Replacements in a nanobody against a Streptomyces anti-sigma factor antagonist

The starting design is a 124-residue nanobody that sits against a strand and a neighbouring helix of an anti-sigma factor antagonist from Streptomyces. All structures and binding effects here are computed, and none is measured.

Target sequence, possibly one domain of the protein: MYSFAASGLQTPAPSAIGEADIAITVTTTKCGTTVTVSGEIDFASSAALRKALMAAVAAHDGGPGAITLDLSRVTFCDCSGLNVLLTVRDVARREHHLLVIGAAGRPVRRLLEVTGTAGLFAGSP

Starting binder: QVQLVESGGGLVQTGDSLRLSCAASGRTFSRYDLGWFRQAPGKERELVAAISSSGNIMYYADFAKGRFTISRDNAKNMLYLRMSSLKPEDTAVYYCAAGRSFLAPFRPEKYDYWGQGTQVTVSS

Here is the predicted structure of the unmutated complex.
């Protein structure tokens, strides 16, 4: 899937100029924090993913709860992305928070299956 | 140092849309993380939305999700907040702010520079 810019037209670029093709939205509610990711998770975009997830962990101060990832619009994910998820999961666990994948498209599901890591993000310690 | 000036506020009706702008002057705008905060009478200043220096990470308060969109144009040194489906509870003074850490973007103390604010009033 592409943003409008992938059609080759001049478009006002959304927020992704200057880093890899990733867009990340963090929303904090009373019940938890949701992180929605679209685009490609690879070596070039992994720093942005880590920065966003660490902000989500910081926003969760005040009690146990889940940080829920919506990865359903992620069109590519490799081991550099998985390493970020595992690293932030460890940080969140030390703060007594869960990092949960609430939705995933085929590229993410395939990576989790091949690596045997899907259970780490299913909502139990 | 950065100077920030908000514009675009005003009186609108419930359901209207409004775009706030924040013009920045000074050096190195593109290195700052930016945020919009609001303060209603008798309430504490609260985050509306924040955006990272590169523009690829956005943070929204719950009440803003789906109705408000933050964006930035580093070439023009501008920060924007598009507000749609406005409600009377959105009535507040809106401030833009700039800081150097995106770790806790919801905390006002993480921002070093502030505009003077623009009033948004939403009538029934």
């Amino acid at each position: 899937m592409y943003s409008f810019a992938a059609s080759g037209l001049q478009t006002p670029a959304p927020s992704a100029i200057g880093e890899a093709d990733i867009a990340i939205t963090v929303t904090t509610t009373k019940c938890g924090t949701t992180v929605t990711v679209s685009g490609e998770i690879d070596f070039a975009s992994s720093a942005a993913l880590r920065k966003a997830l660490m902000a989500a962990v910081a926003a969760h101060d005040g009690g146990p709860g889940a940080i829920t990832l919506d990865l359903s619009r992620v069109t590519f994910c490799d081991c550099s992305g998985l390493n970020v998820l595992l690293t932030v999961r460890d940080v969140a666990r030390r703060e007594h928070h869960l990092l949960v994948i609430g939705a995933a498209g085929r590229p993410v599901r395939r990576l989790l299956e091949v690596t045997g890591t899907a259970g780490l993000f299913a909502g139990s310690p | 140092q950065v100077q920030l000036v908000e514009s675009g506020g005003g009186l609108v009706q419930t359901g209207d849309s409004l775009r706030l702008s924040c013009a920045a002057s000074g050096r190195t705008f593109s290195r700052y993380d930016l945020g919009w905060f609001r303060q209603a009478p008798g309430k504490e200043r609260e985050l509306v939305a924040a955006i990272s220096s590169s523009g690829n990470i956005m943070y929204y308060a719950d009440f803003a999700k789906g109705r408000f969109t933050i964006s930035r144009d580093n070439a023009k040194n501008m920060l924007y907040l598009r507000m749609s489906s406005l409600k009377p509870e959105d009535t507040a003074v809106y401030y833009c702010a700039a800081g150097r850490s995106f770790l806790a973007p919801f905390r006002p103390e993480k921002y070093d520079y502030w505009g003077q604010g623009t009033q948004v009033t939403v009538s029934s």

Numbering runs sequentially along each chain and follows no antibody scheme. The binder's CDR2 and adjoining framework pair with the target strand: Asn56, Met58, Tyr60 and Asp62 make backbone hydrogen bonds along target Ile24, Val26 and Thr28. Binder Ile57 lies between strand and helix, and Tyr59 rests on target Val26 and Ala59. From CDR3, Phe102, Leu103 and Phe106 cover the helix. Salt bridges join binder Asp33 to target Lys51 and binder Arg107 to target Asp61.

Each variant alters the binder and is compared with the incumbent, the best design so far.

The predicted outcome of Leu103 to Arg is a gain in binding. Leucine packs against target Ala58, whereas arginine only grazes target Met54, Ala55 and Ala58. These lighter contacts do not explain the gain, though a partly exposed site may suit a charged side chain. The Arg103 variant becomes the incumbent.

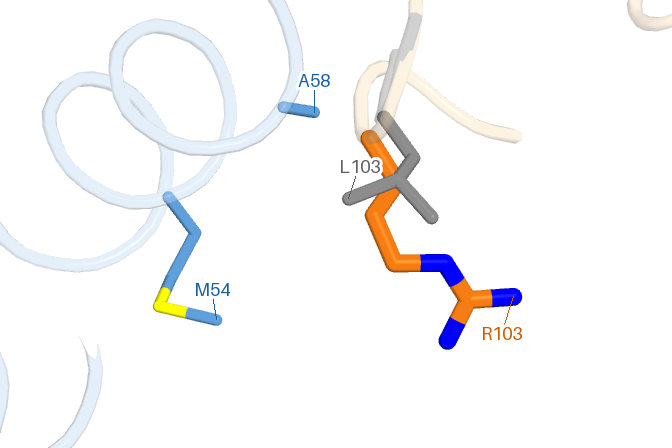
Binder Leu103 to Arg, with the old side chain in gray, the new one in orange, and target Met54 and Ala58 in blue. Throughout, dashed lines are the polar contacts of just the one model drawn; a bond that most other predictions lack is treated as absent in the text.

Looking at Ile57 to Glu with Arg103 to Tyr, the computed binding verdict is strongly unfavorable. The variant has no reliable placement on the target. In the incumbent, Ile57 nestles among target Ile24, Ala48, Lys51 and Ala52, while Arg103 hardly meets the helix. Burying a carboxylate in that largely nonpolar pocket is a plausible cause, but the tyrosine may also contribute.

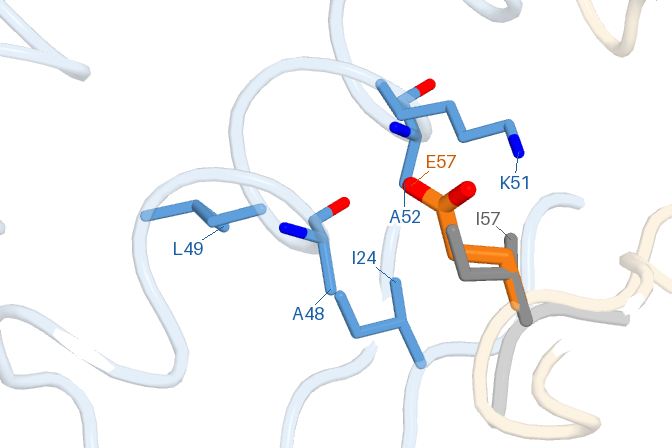
Binder Ile57 to Glu, overlaid on the earlier pose, with target Ile24, Ala48, Leu49, Lys51 and Ala52.

Incorporating Met58 to Ile is expected to reduce affinity. Both residues make the same backbone hydrogen bonds to target Ile24 and Val26, so the contacts leave the loss unexplained. Perhaps a side chain that branches next to the backbone fits this pairing less easily than flexible methionine. Met58 stays.

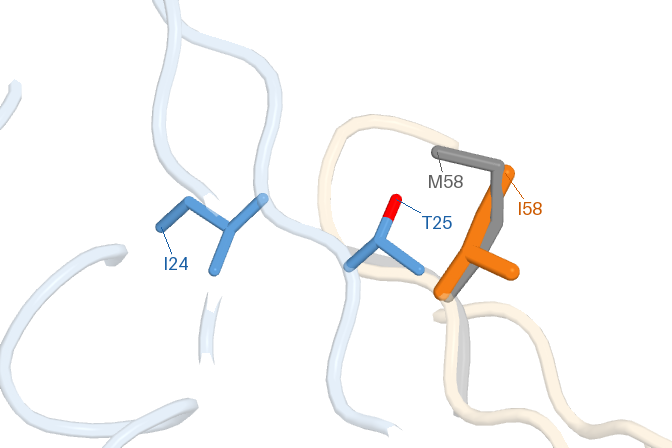
Binder Met58 to Ile beside target Ile24 and Thr25.

The modelled outcome of Tyr59 to His with Pro105 to Arg is a large loss of binding. In the incumbent, Tyr59 lies on target Val26 and Ala59 and hydrogen-bonds to Thr28, and Pro105 sits on target Ala55. The variant gives no trustworthy structure to compare. Both replacements bring polar groups to a nonpolar surface, and losing proline may loosen CDR3, so either could be responsible.

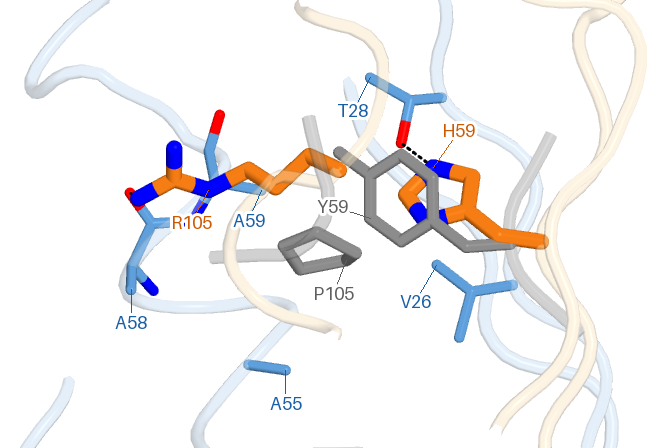
Binder Tyr59 to His and Pro105 to Arg, with target Val26, Thr28, Ala55, Ala58 and Ala59.

For Tyr59 to Ile with Phe102 to Tyr, the predicted verdict is unfavorable. Ile59 still reaches target Val26 but gives up Ala59 and the hydrogen bond to Thr28. Tyr102 leans on target Lys51 as phenylalanine does, and binder Phe106 trades target Ala58 for Thr28. The shorter reach at position 59 seems the likelier cost.

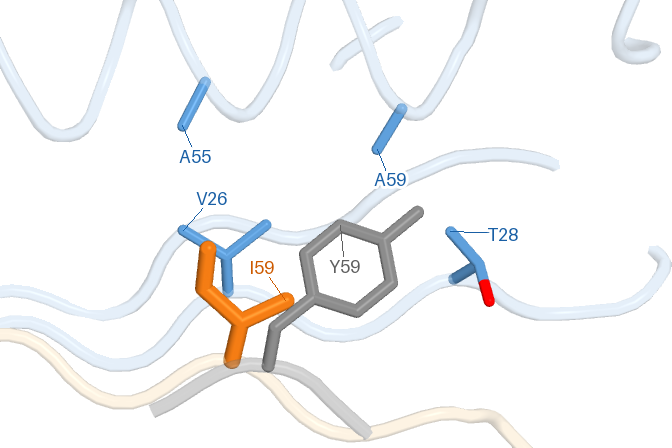
Binder Tyr59 to Ile, with target Val26, Thr28, Ala55 and Ala59.

Incorporating Asp33 to Asn and Ile57 to Tyr is predicted to reduce affinity sharply. No dependable binding arrangement emerges. Asparagine lacks the charge behind the salt bridge to target Lys51, and tyrosine brings a large ring to the pocket that isoleucine fills. This pair alone cannot separate the two effects.

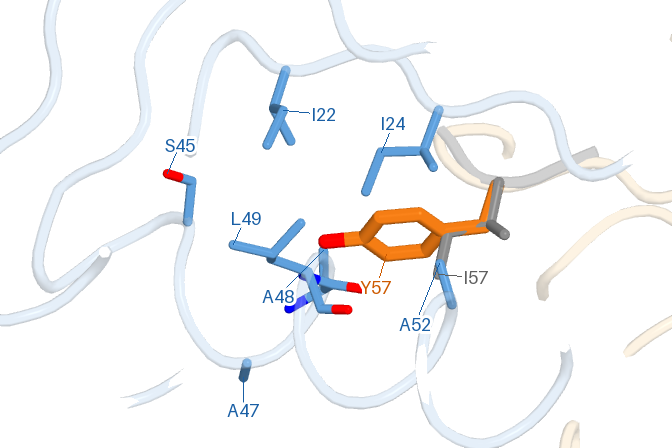
Binder Ile57 to Tyr, overlaid on the earlier pose, near target Ile22, Ile24, Ala48 and Ala52.

The computed outcome of Tyr59 to Met with Phe102 to Tyr is no real change in binding. Met59 loses the hydrogen bond to target Thr28 but covers Val26, Ala55 and Ala59, and Tyr102 touches target Ala55 as well as Lys51. Since the poorer Ile59 variant also carries Tyr102, methionine appears the better substitute at 59, perhaps because broad nonpolar coverage matters more than the hydrogen bond. The incumbent is kept.

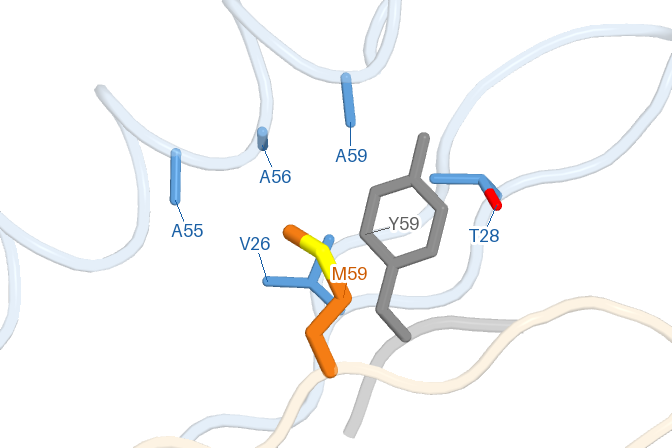
Binder Tyr59 to Met, with target Val26, Thr28, Ala55, Ala56 and Ala59.

Looking at Asn56 to Leu with Phe106 to Trp, the modelled verdict is heavily unfavorable. In the incumbent, Asn56 touches target Ile22 and pairs with the backbone of Ile24, while Phe106 covers target Ala58 and Ala59. The variant's position is too uncertain to show what becomes of these contacts. Tryptophan may crowd the end of the helix, though the leucine cannot be cleared of blame.

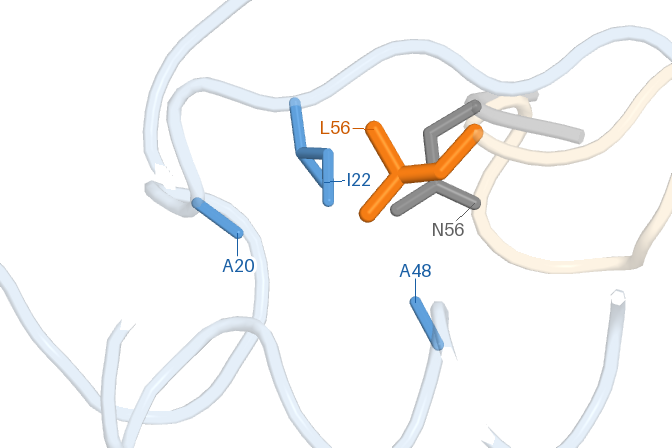
Binder Asn56 to Leu, with target Ala20, Ile22 and Ala48.

Incorporating Ile57 to Tyr alone is expected to reduce affinity greatly. The close fit against target Ile24, Ala48, Lys51 and Ala52 gives way to a complex that cannot be modelled reliably. This replacement is therefore enough for a large loss even with binder Asp33 intact, probably because the pocket is too small for the ring.

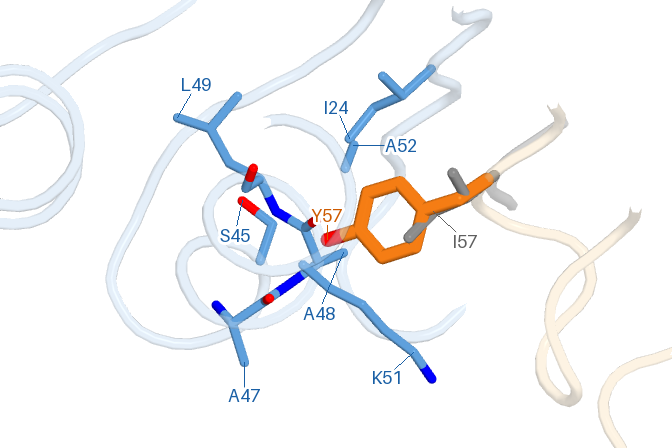
Binder Ile57 to Tyr, overlaid on the earlier pose, near target Ile24, Ala48, Lys51 and Ala52.

The predicted outcome of Met58 to Thr with Asp112 to Lys is a loss of binding. Thr58 keeps the backbone pairing and even adds a hydrogen bond to target Thr25, while neither residue at binder position 112 has a lasting contact with the target. The contacts do not account for the loss. It echoes the result for isoleucine, also β-branched, although the charge reversal could act indirectly.

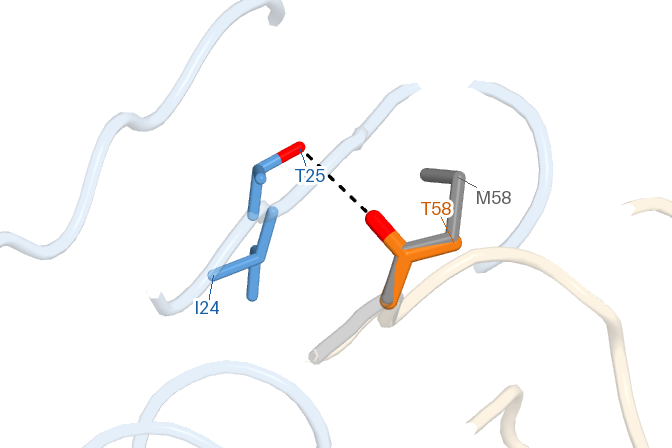
Binder Met58 to Thr beside target Ile24 and Thr25.

For Asp33 to Trp with Arg103 to Ala, the computed verdict is strongly unfavorable. Trp33 merely brushes target Lys51, where aspartate forms a salt bridge, and Ala103 retains only a faint contact with target Ala55. Binder Tyr59 gains packing on that same alanine. Losing the charge pair is the most evident explanation, but the removal of Arg103 may add to it.

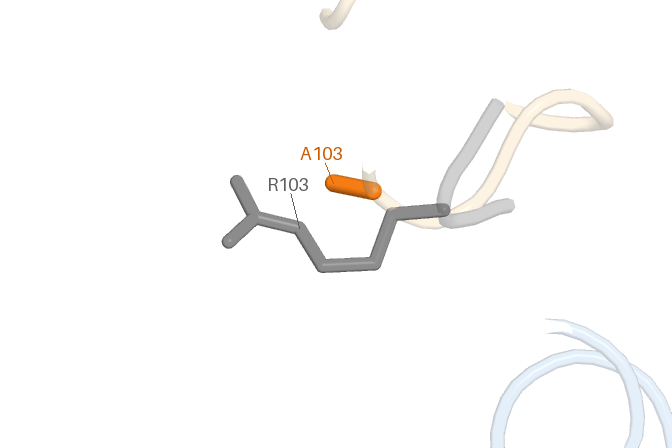
Binder Arg103 to Ala, with no target residue near enough to be drawn.

Incorporating Asp33 to Glu and Arg103 to Gly is predicted to lower affinity. Glu33 preserves the salt bridge to target Lys51, and Gly103 scarcely reaches target Ala55. The binder shifts, however, and its Ala104 takes over target Ala58 and Ala59 from Phe106. Either the longer acid or a more flexible loop could cause the move.

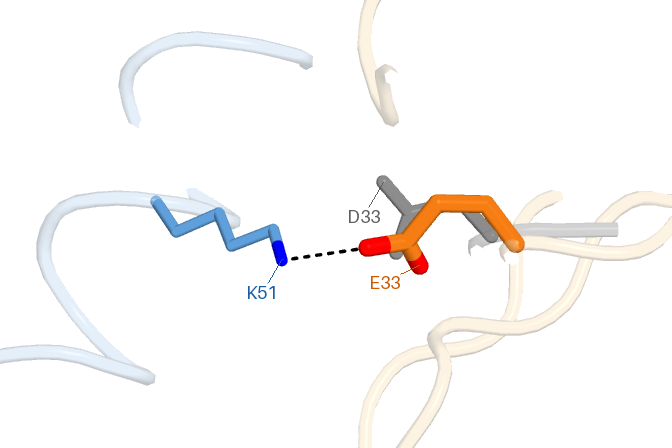
Binder Asp33 to Glu with target Lys51.

The modelled outcome of Ile57 to Val with Ala104 to Asn is a gain in binding. Val57 holds target Ile24, Ala48 and Ala52 but releases Lys51, which binder Ser52 now contacts. Where Ala104 only skims target Ala58, Asn104 packs against it and hydrogen-bonds to its backbone. Binder Tyr59 also gains target Ala55, and Phe106 moves from target Ala58 to Thr28. An amide suits the end of a helix, where backbone groups often lack partners, so Asn104 is a plausible contributor, though its effect is not isolated. Both replacements join Arg103 in the incumbent.

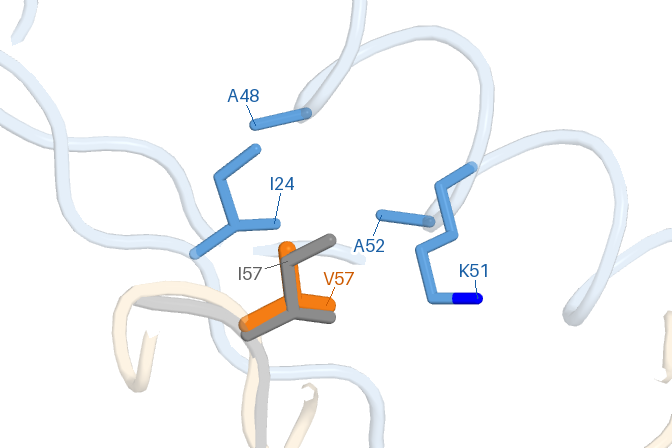
Binder Ile57 to Val, with target Ile24, Ala48, Lys51 and Ala52.

Looking at Asn104 to Ser with Phe106 to Arg, the predicted verdict is severely unfavorable. Ser104 loses the hydrogen bond and most of the contact with target Ala58. Arg106 exchanges the ring's packing on target Thr28 and Ala59 for a hydrogen bond to the Ala59 backbone and a salt bridge to target Asp61. The binder shifts: Tyr59 regains target Thr28 and Ala59 but leaves Ala55, Ser52 leaves target Lys51, and Tyr60 loses its backbone bond to target Thr28. The new polar contacts apparently do not repay the disturbed packing and strand pairing.

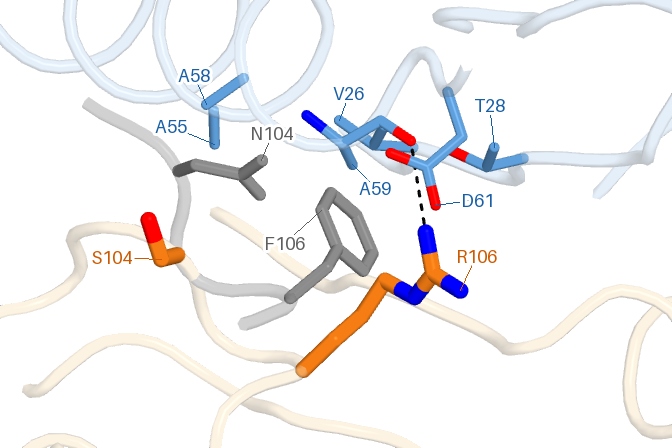
Binder Phe106 to Arg and Asn104 to Ser, near target Thr28, Ala58, Ala59 and Asp61.

Incorporating Val57 to Ile and Phe102 to Asn is expected to boost affinity. The restored isoleucine reaches target Lys51 again as binder Ser52 lets go, and Phe106 adds target Val26. Phe102 has only a glancing contact with target Lys51 in the incumbent, as does Asn102 in the variant. A fuller pocket, the removal of an underused hydrophobic ring, or both may explain the gain. This variant becomes the incumbent.

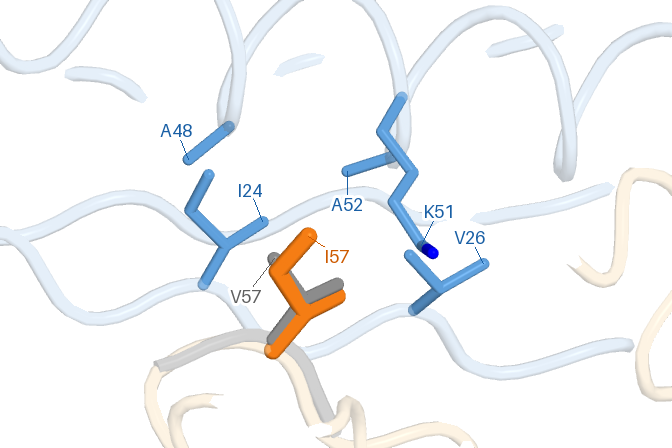
Binder Val57 to Ile, with target Ile24, Val26, Ala48, Lys51 and Ala52.

The computed outcome of Arg103 to Glu with Phe106 to Val is a loss of binding. Glu103 remains marginal, grazing target Lys51 and Ala55. Val106 holds none of the ring's contacts with target Val26, Thr28 and Ala59, and binder Asn104 loses both its packing and its hydrogen bond at target Ala58. The ring may help seat this part of CDR3, although the charge reversal could also matter.

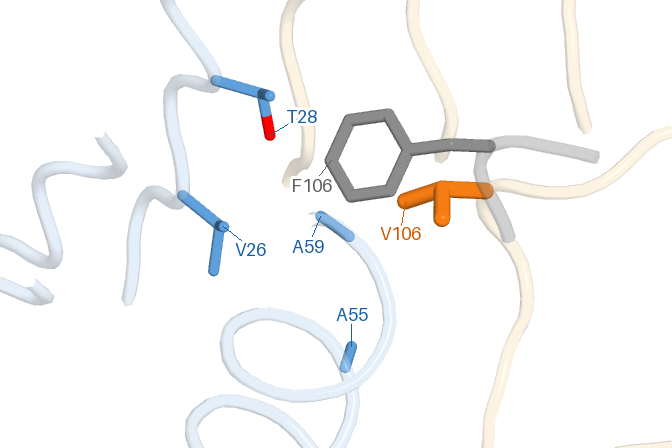
Binder Phe106 to Val, with target Val26, Thr28, Ala55 and Ala59.

For Asn56 to Phe with Ile57 to Thr, the modelled verdict is unfavorable. Phe56 keeps the backbone bond to target Ile24 and adds packing on Ala20 and Ile22. Thr57 touches only target Ile24, giving up Ala48, Lys51 and Ala52. Extra contact at the edge seems unable to make up for a smaller, more polar residue in the pocket, and the incumbent stands.

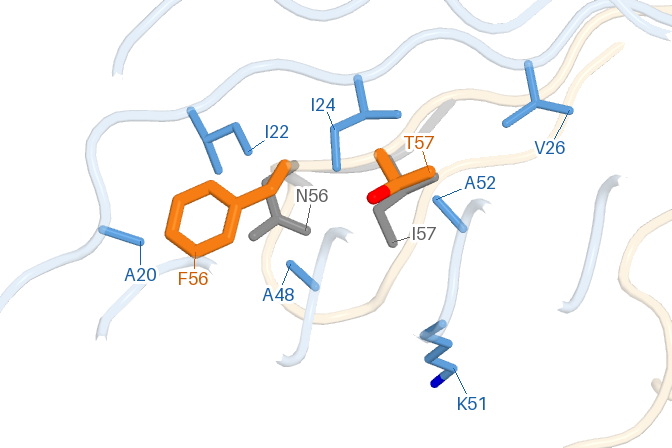
Binder Asn56 to Phe and Ile57 to Thr, near target Ala20, Ile22, Ile24, Ala48, Lys51 and Ala52.

The best design overall differs from the start by Phe102 to Asn, Leu103 to Arg and Ala104 to Asn, with isoleucine back at 57. It is predicted to bind far better than the starting design, and its interface is modelled with confidence.

Final binder: QVQLVESGGGLVQTGDSLRLSCAASGRTFSRYDLGWFRQAPGKERELVAAISSSGNIMYYADFAKGRFTISRDNAKNMLYLRMSSLKPEDTAVYYCAAGRSNRNPFRPEKYDYWGQGTQVTVSS

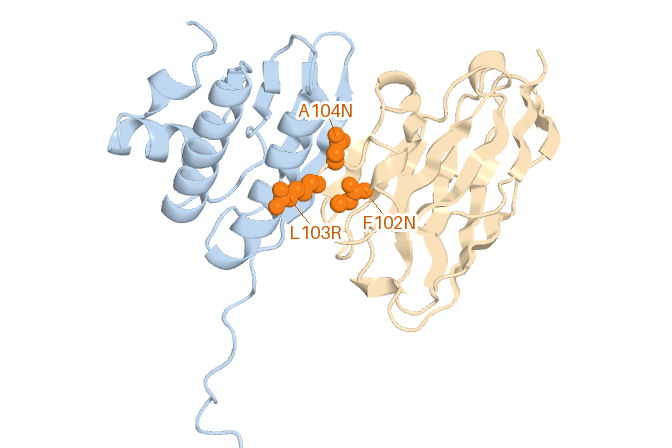
The whole final complex, with the target in pale blue, the binder in pale orange, and side chains that differ from the start as orange spheres.

The predictions favor a binder that pairs its backbone at positions 56, 58, 60 and 62 with the target strand from Ile24 to Thr28, and covers the adjacent alanine-rich helix with well-fitted nonpolar side chains. On the binder, that means a compact aliphatic residue at 57, isoleucine or possibly valine, with methionine at 58, tyrosine or methionine at 59, and phenylalanine at 106 beside the retained Pro105. Around this core, the favored design has Asp33 facing target Lys51, Asn104 bonded to the backbone of target Ala58, and polar residues at the lightly engaged positions 102 and 103. Of the changes kept, only Arg103 shows its predicted benefit in isolation.

The clearest things to avoid are tyrosine at 57 and isoleucine at 58, each unfavorable alone. With less certainty, the paired replacements argue against polar or charged residues at 57, threonine at 58, histidine or isoleucine at 59, and replacing Asp33 or Phe106. An added hydrogen bond or salt bridge is not expected to help if it costs the strand pairing or the nonpolar fit.